# Helix-hairpin-helix protein and an antibody: worked problems in binder design

The target is a helix-hairpin-helix domain-containing protein from Ignavibacteria bacterium.

Target sequence: MAASEDSLKSLKVIPAEDTNTELVFEVIDINTASKEQLTGLPGVGESTAEKIISYRNNNKFRKAEDIMNVKGIGKKKFGKMKNFIKTE

Starting antibody, heavy-chain then light-chain, each numbered sequentially from its own first residue: VH: EVQLQQSGTVLARPGTSVKMSCKASGYTSTSPYMHWVKQRPGQGLEWIGSINPKTGKANYKQKFKGKAKLTAVTSASTAYMEVNSLTNEDSAVYYCTRGPVGPVLAYWGQGTLVTVSA VL: DIQMTQTTSSLSASLGDRVTIGCRASQDINGLVNWYQQKPDGAVRLLIYYENRLQSGVPSRFSGSGSGTHFSLTISNLEQEDIGTYFCHQAFKFLTTFGSGTKLEIK

Predicted structure:
């Protein structure tokens, strides 16, 4: 109990400077992302996001390309989203 | 509906600093990143940088590194930008903007006008 | 960096006209272009995202299209409220960038 509070206090101070100069959009881990996060991907609406979640309950995505195993996600959609997804 | 409310107009002297705010309210946003955009009078939109308010991690366009400082207070749903060492080149409207996860900036603040004059 | 070019800086049209605003990317962006409207009072809103998807609450007279590295925003049946400046925006990767804007005026 006391150790967890001290750990949280030590994690509160993160410098906001000295990062890279490129824009960093969030890259989504498709094995853990929420439905809301998934719907932010190009070509993914609420129905497709539900299919992704249903698929991953029984099948871990081992690489980004495995998202194409989900019904409704083909090569064209994967090409649009590939820079915004990861499996780790 | 998500709303981004920005702090009011700033009249500032050269060499000083300004810190402006952007408070998020309404429907819960899915994207962690808050983005900042500069617009000089009669000019276009220029991306400054972004911050993840949960981690405090910020990223800047090279020309703004050291000039702008992005911070956030997650419990207050508020992001901040400080612009230091003000010159006439810093006179602009500054927007905060965010969107759902992914590269879409769906929500925009009303802008903060900063005027720097001697 | 990916450059977004809007060669037309200003455009005049009449009420009811069909207006097309162009934007060219300096490299392939896989259709990941968004369009924003800035009203005369400075308010900015998203109109179109991912090339041709209409944002919720935006009138259907706005549409987007593209071929290769060329993208277009079309306003059918121009209305007075459509006065403003229109920006394209690439969101494909890395440093996100905006076009220089096209100011739309009603004559």
């Amino acid at each position: 109990m006391a150790a967890s509070e001290d750990s949280l206090k030590s994690l509160k101070v993160i410098p906001a400077e000295d990062t890279n100069t490129e824009l960093v959009f969030e890259v989504i881990d498709i094995n853990t992302a929420s439905k809301e996060q998934l719907t932010g991907l190009p070509g993914v609406g609420e129905s497709t996001a539900e299919k992704i979640i249903s698929y991953r309950n029984n099948n871990k995505f081992r690489k980004a390309e495995d998202i194409m195993n989900v019904k409704g996600i083909g090569k064209k959609k994967f090409g649009k989203m590939k820079n915004f997804i990861k499996t780790e | 509906e998500v709303q981004l409310q920005q702090s009011g107009t700033v009249l500032a002297r050269p060499g000083t600093s300004v810190k402006m705010s952007c408070k998020a309210s309404g429907y819960t946003s899915t994207s962690p990143y808050m983005h900042w955009v500069k617009q000089r009078p009669g000019q276009g939109l220029e991306w400054i940088g972004s911050i993840n308010p949960k981690t405090g991690k910020a990223n800047y366009k090279q020309k703004f590194k050291g000039k702008a400082k992005l911070t956030a207070v997650t419990s207050a749903s508020t992001a901040y930008m400080e612009v230091n060492s003000l010159t006439n080149e810093d006179s602009a409207v500054y927007y905060c903007t965010r969107g759902p996860v992914g590269p879409v900036l769906a929500y925009w603040g009303q802008g903060t006008l900063v005027t720097v004059s001697a | 960096d990916i450059q977004m070019t809007q060669t037309t800086s200003s455009l005049s049209a009449s009420l009811g006209d069909r207006v097309t605003i162009g934007c060219r990317a300096s490299q392939d962006i896989n259709g990941l272009v968004n369009w924003y409207q800035q009203k005369p009072d400075g308010a900015v809103r998203l109109l179109i995202y991912y090339e041709n998807r209409l944002q919720s609450g935006v009138p259907s007279r706005f549409s987007g299209s593209g071929s290769g590295t060329h993208f277009s925003l079309t306003i059918s049946n121009l209305e007075q409220e459509d006065i403003g400046t229109y920006f394209c925006h690439q969101a494909f990767k890395f440093l996100t960038t905006f076009g220089s804007g096209t100011k739309l005026e009603i004559k």

Every structure and every outcome below is computed; none has been measured in a laboratory.

1. Problem: The starting design is the first working design. Light-chain F94, in CDR-L3, is changed to serine (F94S). How does the mutant compare?
Solution: It is predicted to bind more tightly, and becomes the working design. F94 packs against target E22, whereas S94 sits against target V24. The pose shifts, and heavy-chain L105 gains packing on target F25. A large aromatic ring is probably a poor partner for a charged glutamate, and the small serine lets the chains settle differently.

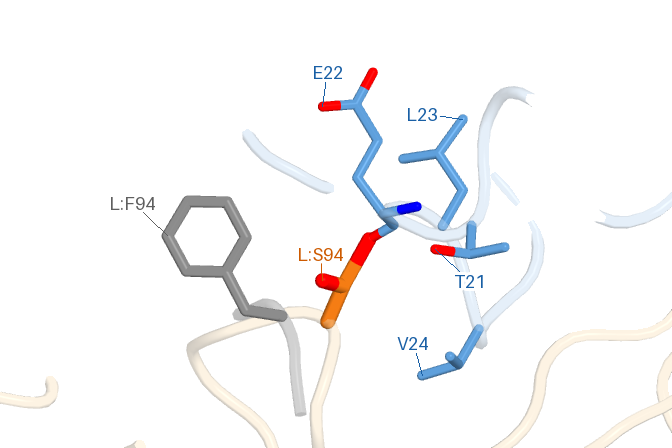
Light-chain F94S near target T21, E22, L23 and V24, with the old binder laid onto the new pose; the old side chain is gray, the new one orange and the target's residues blue. Throughout, dashed lines are the polar contacts of just the one model drawn; only those that persist from model to model count as bonds in the text.

2. Problem: Heavy-chain P103, in CDR-H3, becomes asparagine (P103N). What does this single swap do?
Solution: The mutant scores far below the working design, which stays as it was. P103 packs on target F25 and F84. With N103 the model gives no pose that can be trusted, so its new contacts cannot be read. The likely problem is polarity: an amide is a weak substitute for a nonpolar ring beside two phenylalanines.

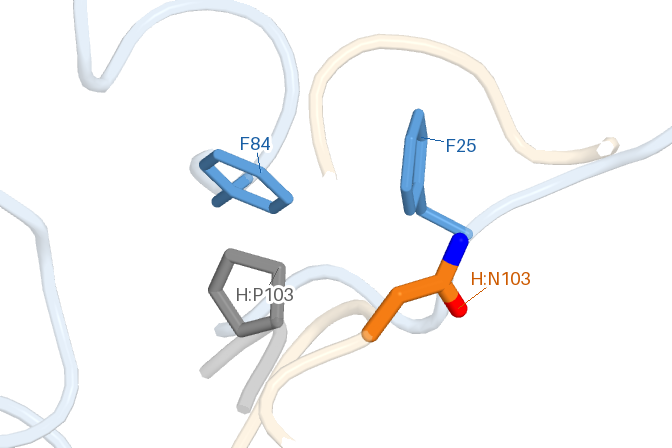
Heavy-chain P103N, with target F25 and F84.

3. Problem: Two heavy-chain swaps arrive together, Y33F in CDR-H1 and P100T in CDR-H3. Where does the pair land?
Solution: Ahead in the prediction, so both swaps are carried forward. Y33 packs on target V24, F25 and E26; F33 keeps all three and adds L23. P100 only grazes E26, and T100 has no lasting contact. Elsewhere, the light-chain R53 side chain gains a hydrogen bond to the backbone of target T39, while heavy-chain N59 exchanges its hydrogen bond to the L23 backbone for packing on L23, and heavy-chain L105 leaves F25. F33 probably helps by offering a nonpolar ring to nonpolar neighbors, but the pair does not show which swap matters.

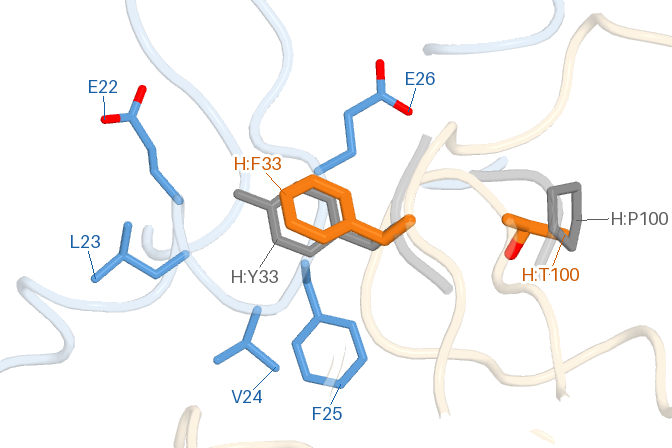
Heavy-chain Y33F and P100T, with target E22, L23, V24, F25 and E26.

4. Problem: Methionine goes in at two places, heavy-chain S50M in CDR-H2 and light-chain Y50M in CDR-L2. Is the mutant an advance?
Solution: No; it is predicted to bind far more weakly, and the working design is kept. Light-chain Y50 hydrogen-bonds through its side chain to the backbone of target G40 and packs on L41 and P42. Heavy-chain S50 merely brushes L23 and V24. Neither methionine has a dependable modelled position. Loss of the tyrosine hydroxyl is a plausible cause, though the two swaps are not separated.

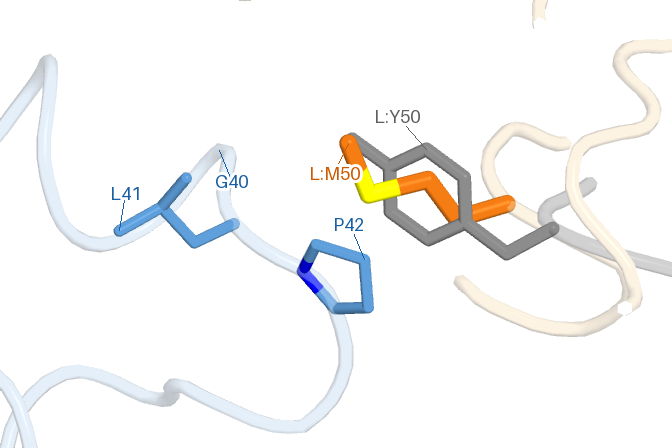
Light-chain Y50M, with target G40, L41 and P42.

5. Problem: Heavy-chain P103Y is combined with light-chain F92H, in CDR-L3. How does the mutant rank?
Solution: It comes out behind in the prediction, leaving the working design unchanged. P103 packs on target F25 and F84; Y103 packs on V24 and F25. At light-chain 92, both residues only skim N83. As the pose shifts, heavy-chain V101 reaches F84, N59 hydrogen-bonds to the L23 backbone, and G102 forms a backbone-to-backbone hydrogen bond with E26. Against that, heavy-chain H35 loses its hydrogen bond to the V24 backbone and its packing on V24 and F25. The bulk of tyrosine may force this trade, but the pairing leaves that open.

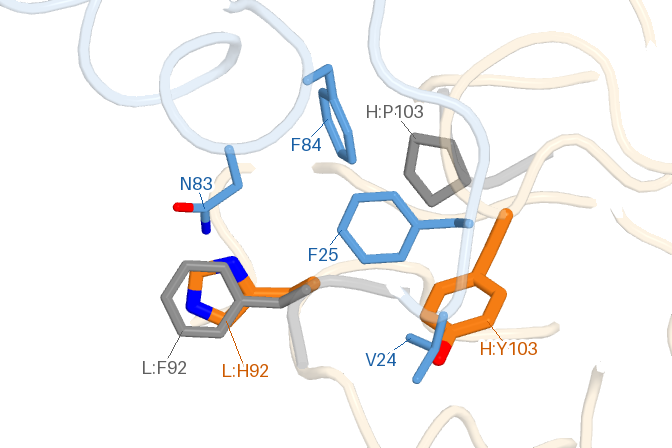
Heavy-chain P103Y and light-chain F92H, with target V24, F25, N83 and F84.

6. Problem: On the light-chain, L32K in CDR-L1 is paired with S94G in CDR-L3. What follows?
Solution: The mutant scores far below the working design, which remains in place. L32 packs on target P42 and F84, and S94 on N20 and V24. No reliable pose emerges for K32 or G94. A charged lysine is probably ill suited to the nonpolar surface of P42 and F84, although the glycine could also contribute.

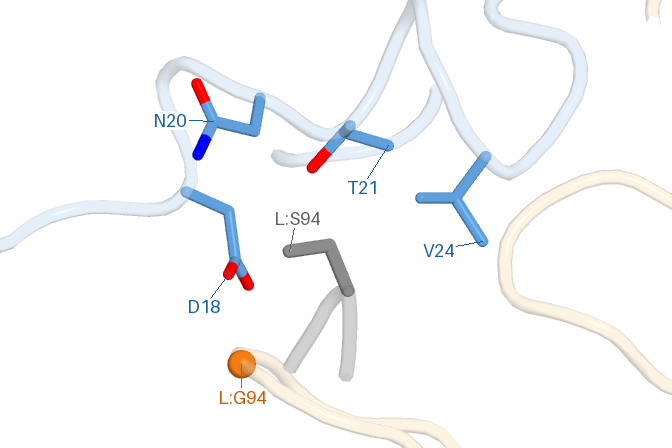
Light-chain S94G, with the variant laid onto the earlier design's pose and target D18, N20, T21 and V24 drawn.

7. Problem: Two CDR-H1 residues on the heavy-chain become leucine, S29L and H35L. Does the mutant replace the working design?
Solution: It does not, as it is predicted to bind more weakly. The H35 side chain hydrogen-bonds to the backbone of target V24 and packs on V24 and F25; L35 holds none of this. S29 just grazes E36, and L29 has no steady contact. The pose shifts and light-chain A91 comes away from F25. Leucine's side chain cannot hydrogen-bond, which may explain part of the drop, with S29L not ruled out.

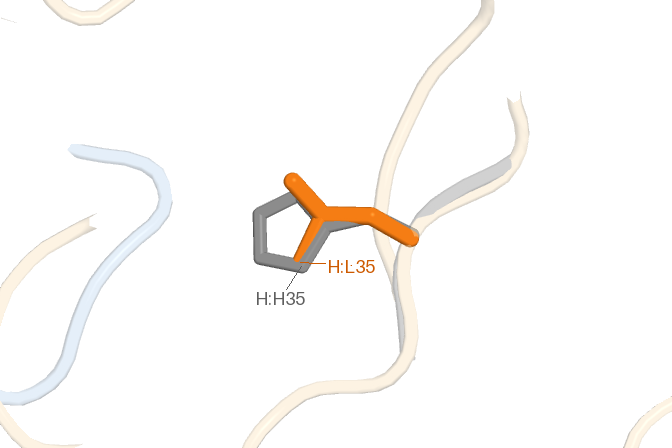
Heavy-chain H35L, with the old binder laid onto the new pose and no target residue close enough to be drawn.

8. Problem: Heavy-chain P103 is tested again, now as glutamine alone (P103Q). Better, worse or level?
Solution: Worse in the prediction, and the working design stands. P103 touches target F25 and F84; Q103 keeps only F25. Heavy-chain V101 takes up F84 as the pose shifts, but H35 again loses its hydrogen bond to the V24 backbone and its packing on V24 and F25. Polar glutamine probably suits the two phenylalanines less well than proline does.

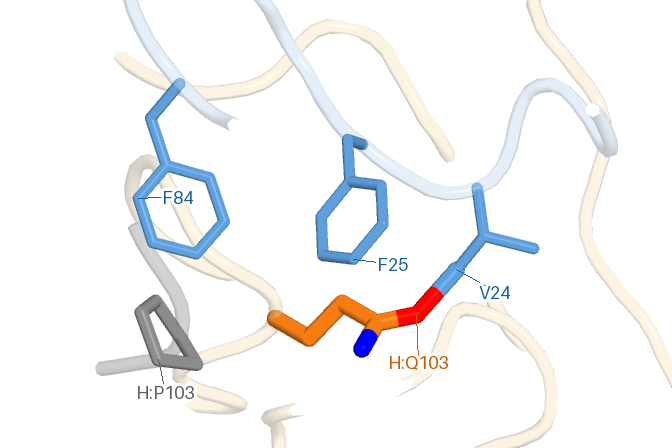
Heavy-chain P103Q, with target V24, F25 and F84.

9. Problem: Heavy-chain P32H in CDR-H1 comes with T55S in CDR-H2. What is the verdict?
Solution: The mutant scores above the working design and takes its place. P32 packs on target E26, while H32 hydrogen-bonds to it. Position 55 has no steady contact before or after. The pose shifts: the backbone of heavy-chain F33 gains a hydrogen bond to E26, and V101 trades Q37 for F84, while H35 loses its hydrogen bond to the V24 backbone and its packing on F25. A polar histidine plausibly suits an acidic glutamate better than proline, though T55S was not tested apart.

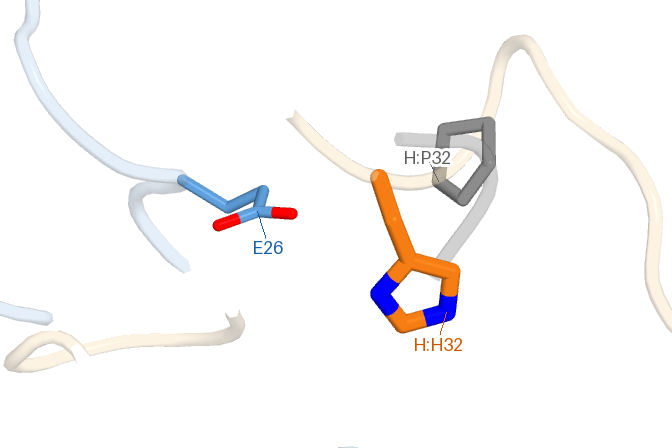
Heavy-chain P32H, with target E26.

10. Problem: Heavy-chain F33 goes back to tyrosine (F33Y), this time alone. Does the hydroxyl matter?
Solution: Hardly, since the mutant comes out about level and the working design is retained. F33 packs on target L23, V24, F25 and E26, with a backbone hydrogen bond to E26. Y33 drops L23 and that hydrogen bond, but its side chain bonds to the backbone of E22 while it still packs on V24, F25 and E26. The gain and losses appear to cancel, with an aromatic ring present in both.

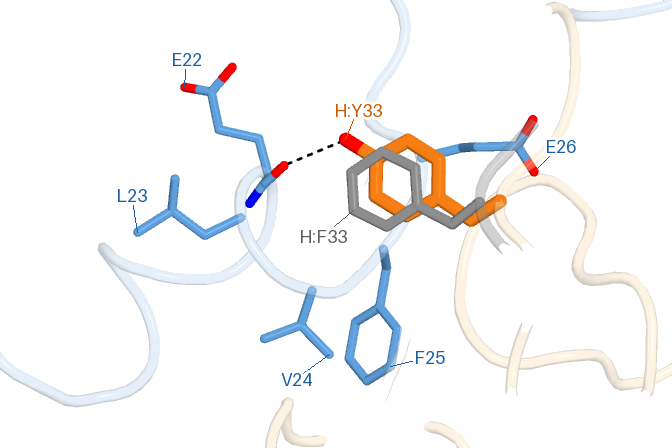
Heavy-chain F33Y, with target E22, L23, V24, F25 and E26.

11. Problem: Three swaps are made at once: heavy-chain S50Y, light-chain Y50I and light-chain S94R. How does the triple mutant do?
Solution: It is predicted to bind far more weakly, so nothing is carried forward. Heavy-chain S50 hydrogen-bonds through its side chain to the V24 backbone. Light-chain Y50 does the same to the G40 backbone and packs on L41 and P42, and S94 packs on V24. None of the replacements has a trustworthy pose. Isoleucine cannot supply tyrosine's hydrogen bond, which is one likely cause among three swaps.

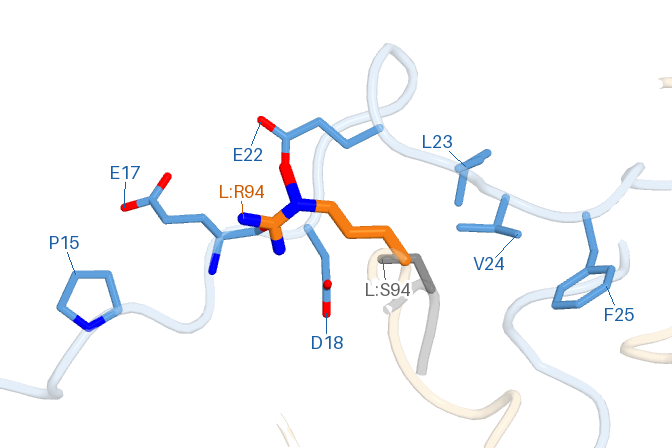
Light-chain S94R, with target P15, E17, D18, E22, L23, V24 and F25.

12. Problem: Neighboring heavy-chain residues change together, H32D and F33V. What happens beside E26?
Solution: The mutant falls far behind in the prediction, and the working design holds. H32 hydrogen-bonds to target E26; D32 only grazes it. F33 packs on L23, V24, F25 and E26 and adds a backbone hydrogen bond to E26, but V33 merely skims E26. The pose shifts, N59 leaves V24, and V101 swaps F84 for Q37 while P103 picks up F84. Aspartate and glutamate are both negative and probably repel, though the loss of the aromatic ring is tangled up with this.

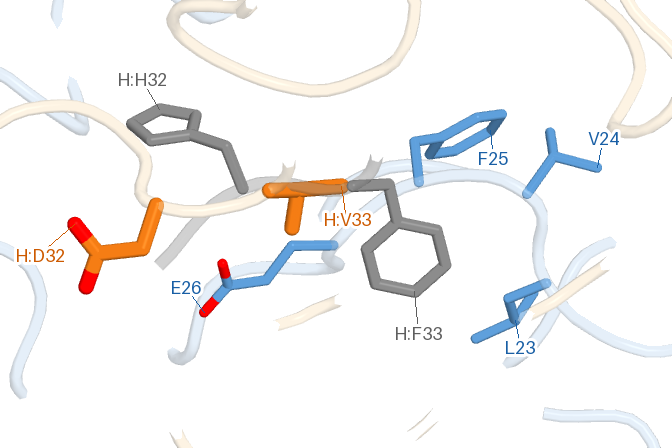
Heavy-chain F33V and H32D, with target L23, V24, F25 and E26.

13. Problem: The light-chain takes L32V in CDR-L1 and L95N in CDR-L3. Is valine close enough to leucine?
Solution: Apparently not: the mutant scores below the working design, which is kept. L32 packs on target P42 and F84, whereas V32 just touches K80. Position 95 has no steady contact either way. Heavy-chain V101 exchanges F84 for Q37, while H32 packs on E26 and H35 on F25. Valine's smaller side chain may fill the space less well, but L95N cannot be excluded.

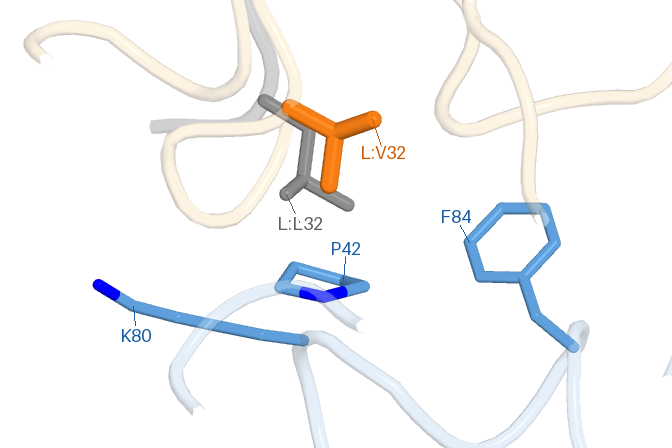
Light-chain L32V, with target P42, K80 and F84.

14. Problem: Heavy-chain H32S is joined by light-chain S94F, which restores the phenylalanine of the starting design. How does this compare?
Solution: It is predicted to bind more weakly, and the working design continues. H32's hydrogen bond to target E26 gives way to a glancing touch from S32. S94 packs on V24, while F94 only brushes T21 and F25. The F33 backbone also loses its hydrogen bond to E26. H35 gains F25, V101 moves from F84 to G40, and P103 gains F84. Serine is probably too short to replace histidine here, but either swap could be responsible.

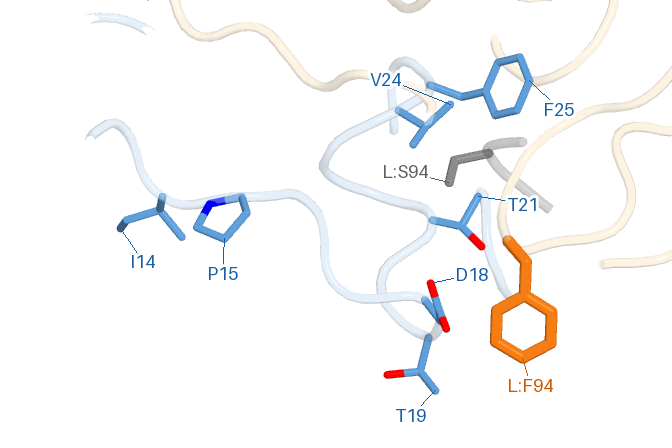
Light-chain S94F, with target I14, P15, D18, T19, T21, V24 and F25.

15. Problem: Heavy-chain N59Y in CDR-H2 is combined with light-chain R53L in CDR-L2. Where does the mutant finish?
Solution: Far below the working design, which is unchanged. N59 packs on target E22 and V24, and its side chain hydrogen-bonds to the L23 backbone; Y59 keeps only V24. R53 skims T39, L41 and V44, and L53 has no steady contact. With the shifted pose, heavy-chain H35 and light-chain S94 both leave V24. The larger tyrosine may not fit where asparagine does, though R53L shares the suspicion.

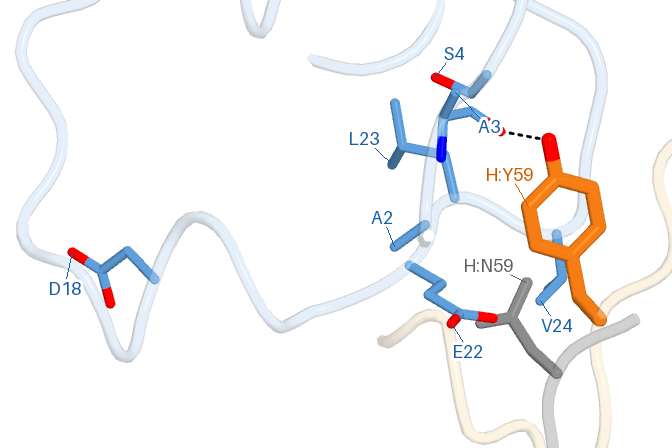
Heavy-chain N59Y, with target A2, A3, S4, D18, E22, L23 and V24.

16. Problem: Light-chain N30, in CDR-L1, becomes leucine on its own (N30L). What does the prediction say?
Solution: The mutant comes out ahead and becomes the working design. Both N30 and L30 pack on target K80, and no other contact changes. The result belongs to this swap, but the contacts do not explain it.

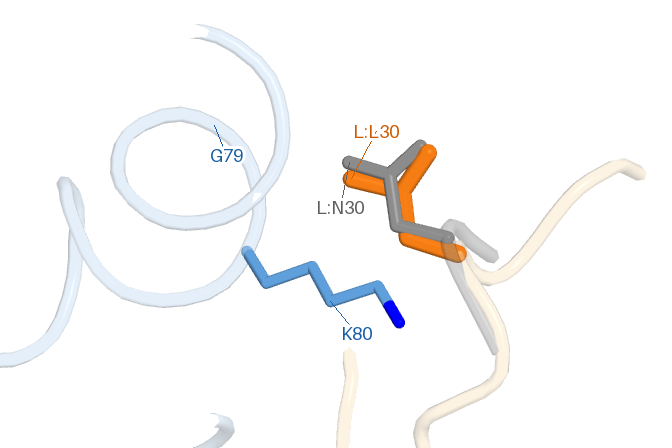
Light-chain N30L, with target G79 and K80.

17. Problem: Three swaps come together: heavy-chain P103Q and V104K in CDR-H3, and light-chain K93S in CDR-L3. P103Q has been seen alone before. What does the trio do?
Solution: It is predicted to bind more tightly, and its swaps are carried forward. P103 packs on target F25, which Q103 only grazes. V104 has no steady contact, but the K104 side chain hydrogen-bonds to the G40 backbone. K93 brushes E17, and S93 brushes F25. The pose shifts: the T100 backbone hydrogen-bonds to E26, V101 packs on V27, and light-chain S94 packs on F25, while heavy-chain W47 leaves V24 and S50 loses its hydrogen bond to the V24 backbone. The new lysine bond is a likely contributor, but the three swaps are not separated.

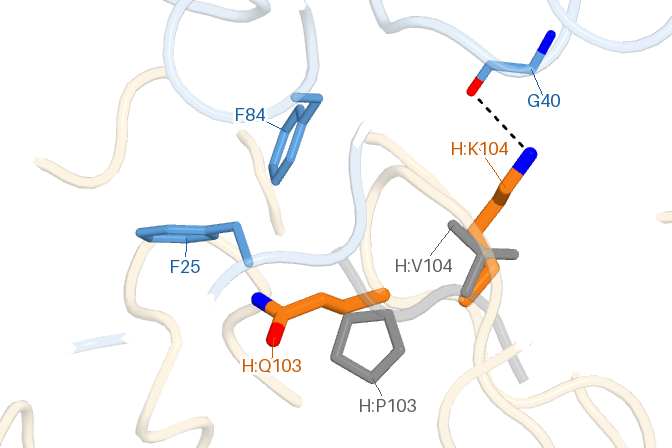
Heavy-chain P103Q and V104K, with target F25, G40 and F84.

This last mutant is the best overall, and is predicted to bind far more tightly than the starting design.

Final design, heavy-chain then light-chain: VH: EVQLQQSGTVLARPGTSVKMSCKASGYTSTSHFMHWVKQRPGQGLEWIGSINPKSGKANYKQKFKGKAKLTAVTSASTAYMEVNSLTNEDSAVYYCTRGTVGQKLAYWGQGTLVTVSA VL: DIQMTQTTSSLSASLGDRVTIGCRASQDILGLVNWYQQKPDGAVRLLIYYENRLQSGVPSRFSGSGSGTHFSLTISNLEQEDIGTYFCHQAFSSLTTFGSGTKLEIK

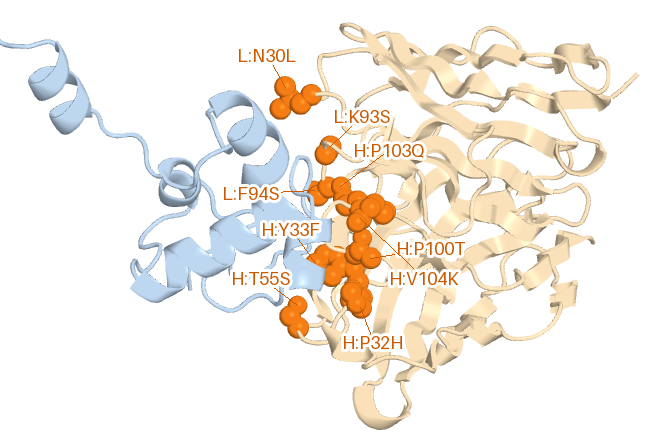
The whole final complex, target pale blue and binder pale orange, with the side chains that differ from the start as orange spheres.

## What this target wants from a binder

The predictions favor a heavy-chain that grips the target's E22 to I28 stretch. Position 32 does best as histidine, hydrogen-bonded to E26; proline, serine and aspartate all rank lower, though each comparison included a second swap. Position 33 favors an aromatic ring, and phenylalanine and tyrosine are nearly equal. Asparagine at 59 offers a side-chain hydrogen bond to the target's backbone, and V101 supplies a nonpolar contact with V27, I28 and F84.

The light-chain covers the other side. Y50 pairs a hydrogen bond to the G40 backbone with packing on L41 and P42, and L32 fills the nonpolar surface of P42 and F84. Every replacement tried at these two positions ranks lower, always in company with another swap. Leucine at 30, tested alone, is favored beside K80. Serine at 94 is favored over phenylalanine, a comparison also made alone.

Heavy-chain 103 depends on its surroundings. Asparagine or glutamine alone ranks below proline, yet glutamine is accepted in the final design alongside K104, whose side chain reaches the G40 backbone.

What to avoid, on these predictions, is negative charge facing E26, lysine against P42 and F84, and loss of the tyrosine at light-chain 50. Larger residues at heavy-chain 50 also look risky, though they were only tried together with changes at light-chain 50.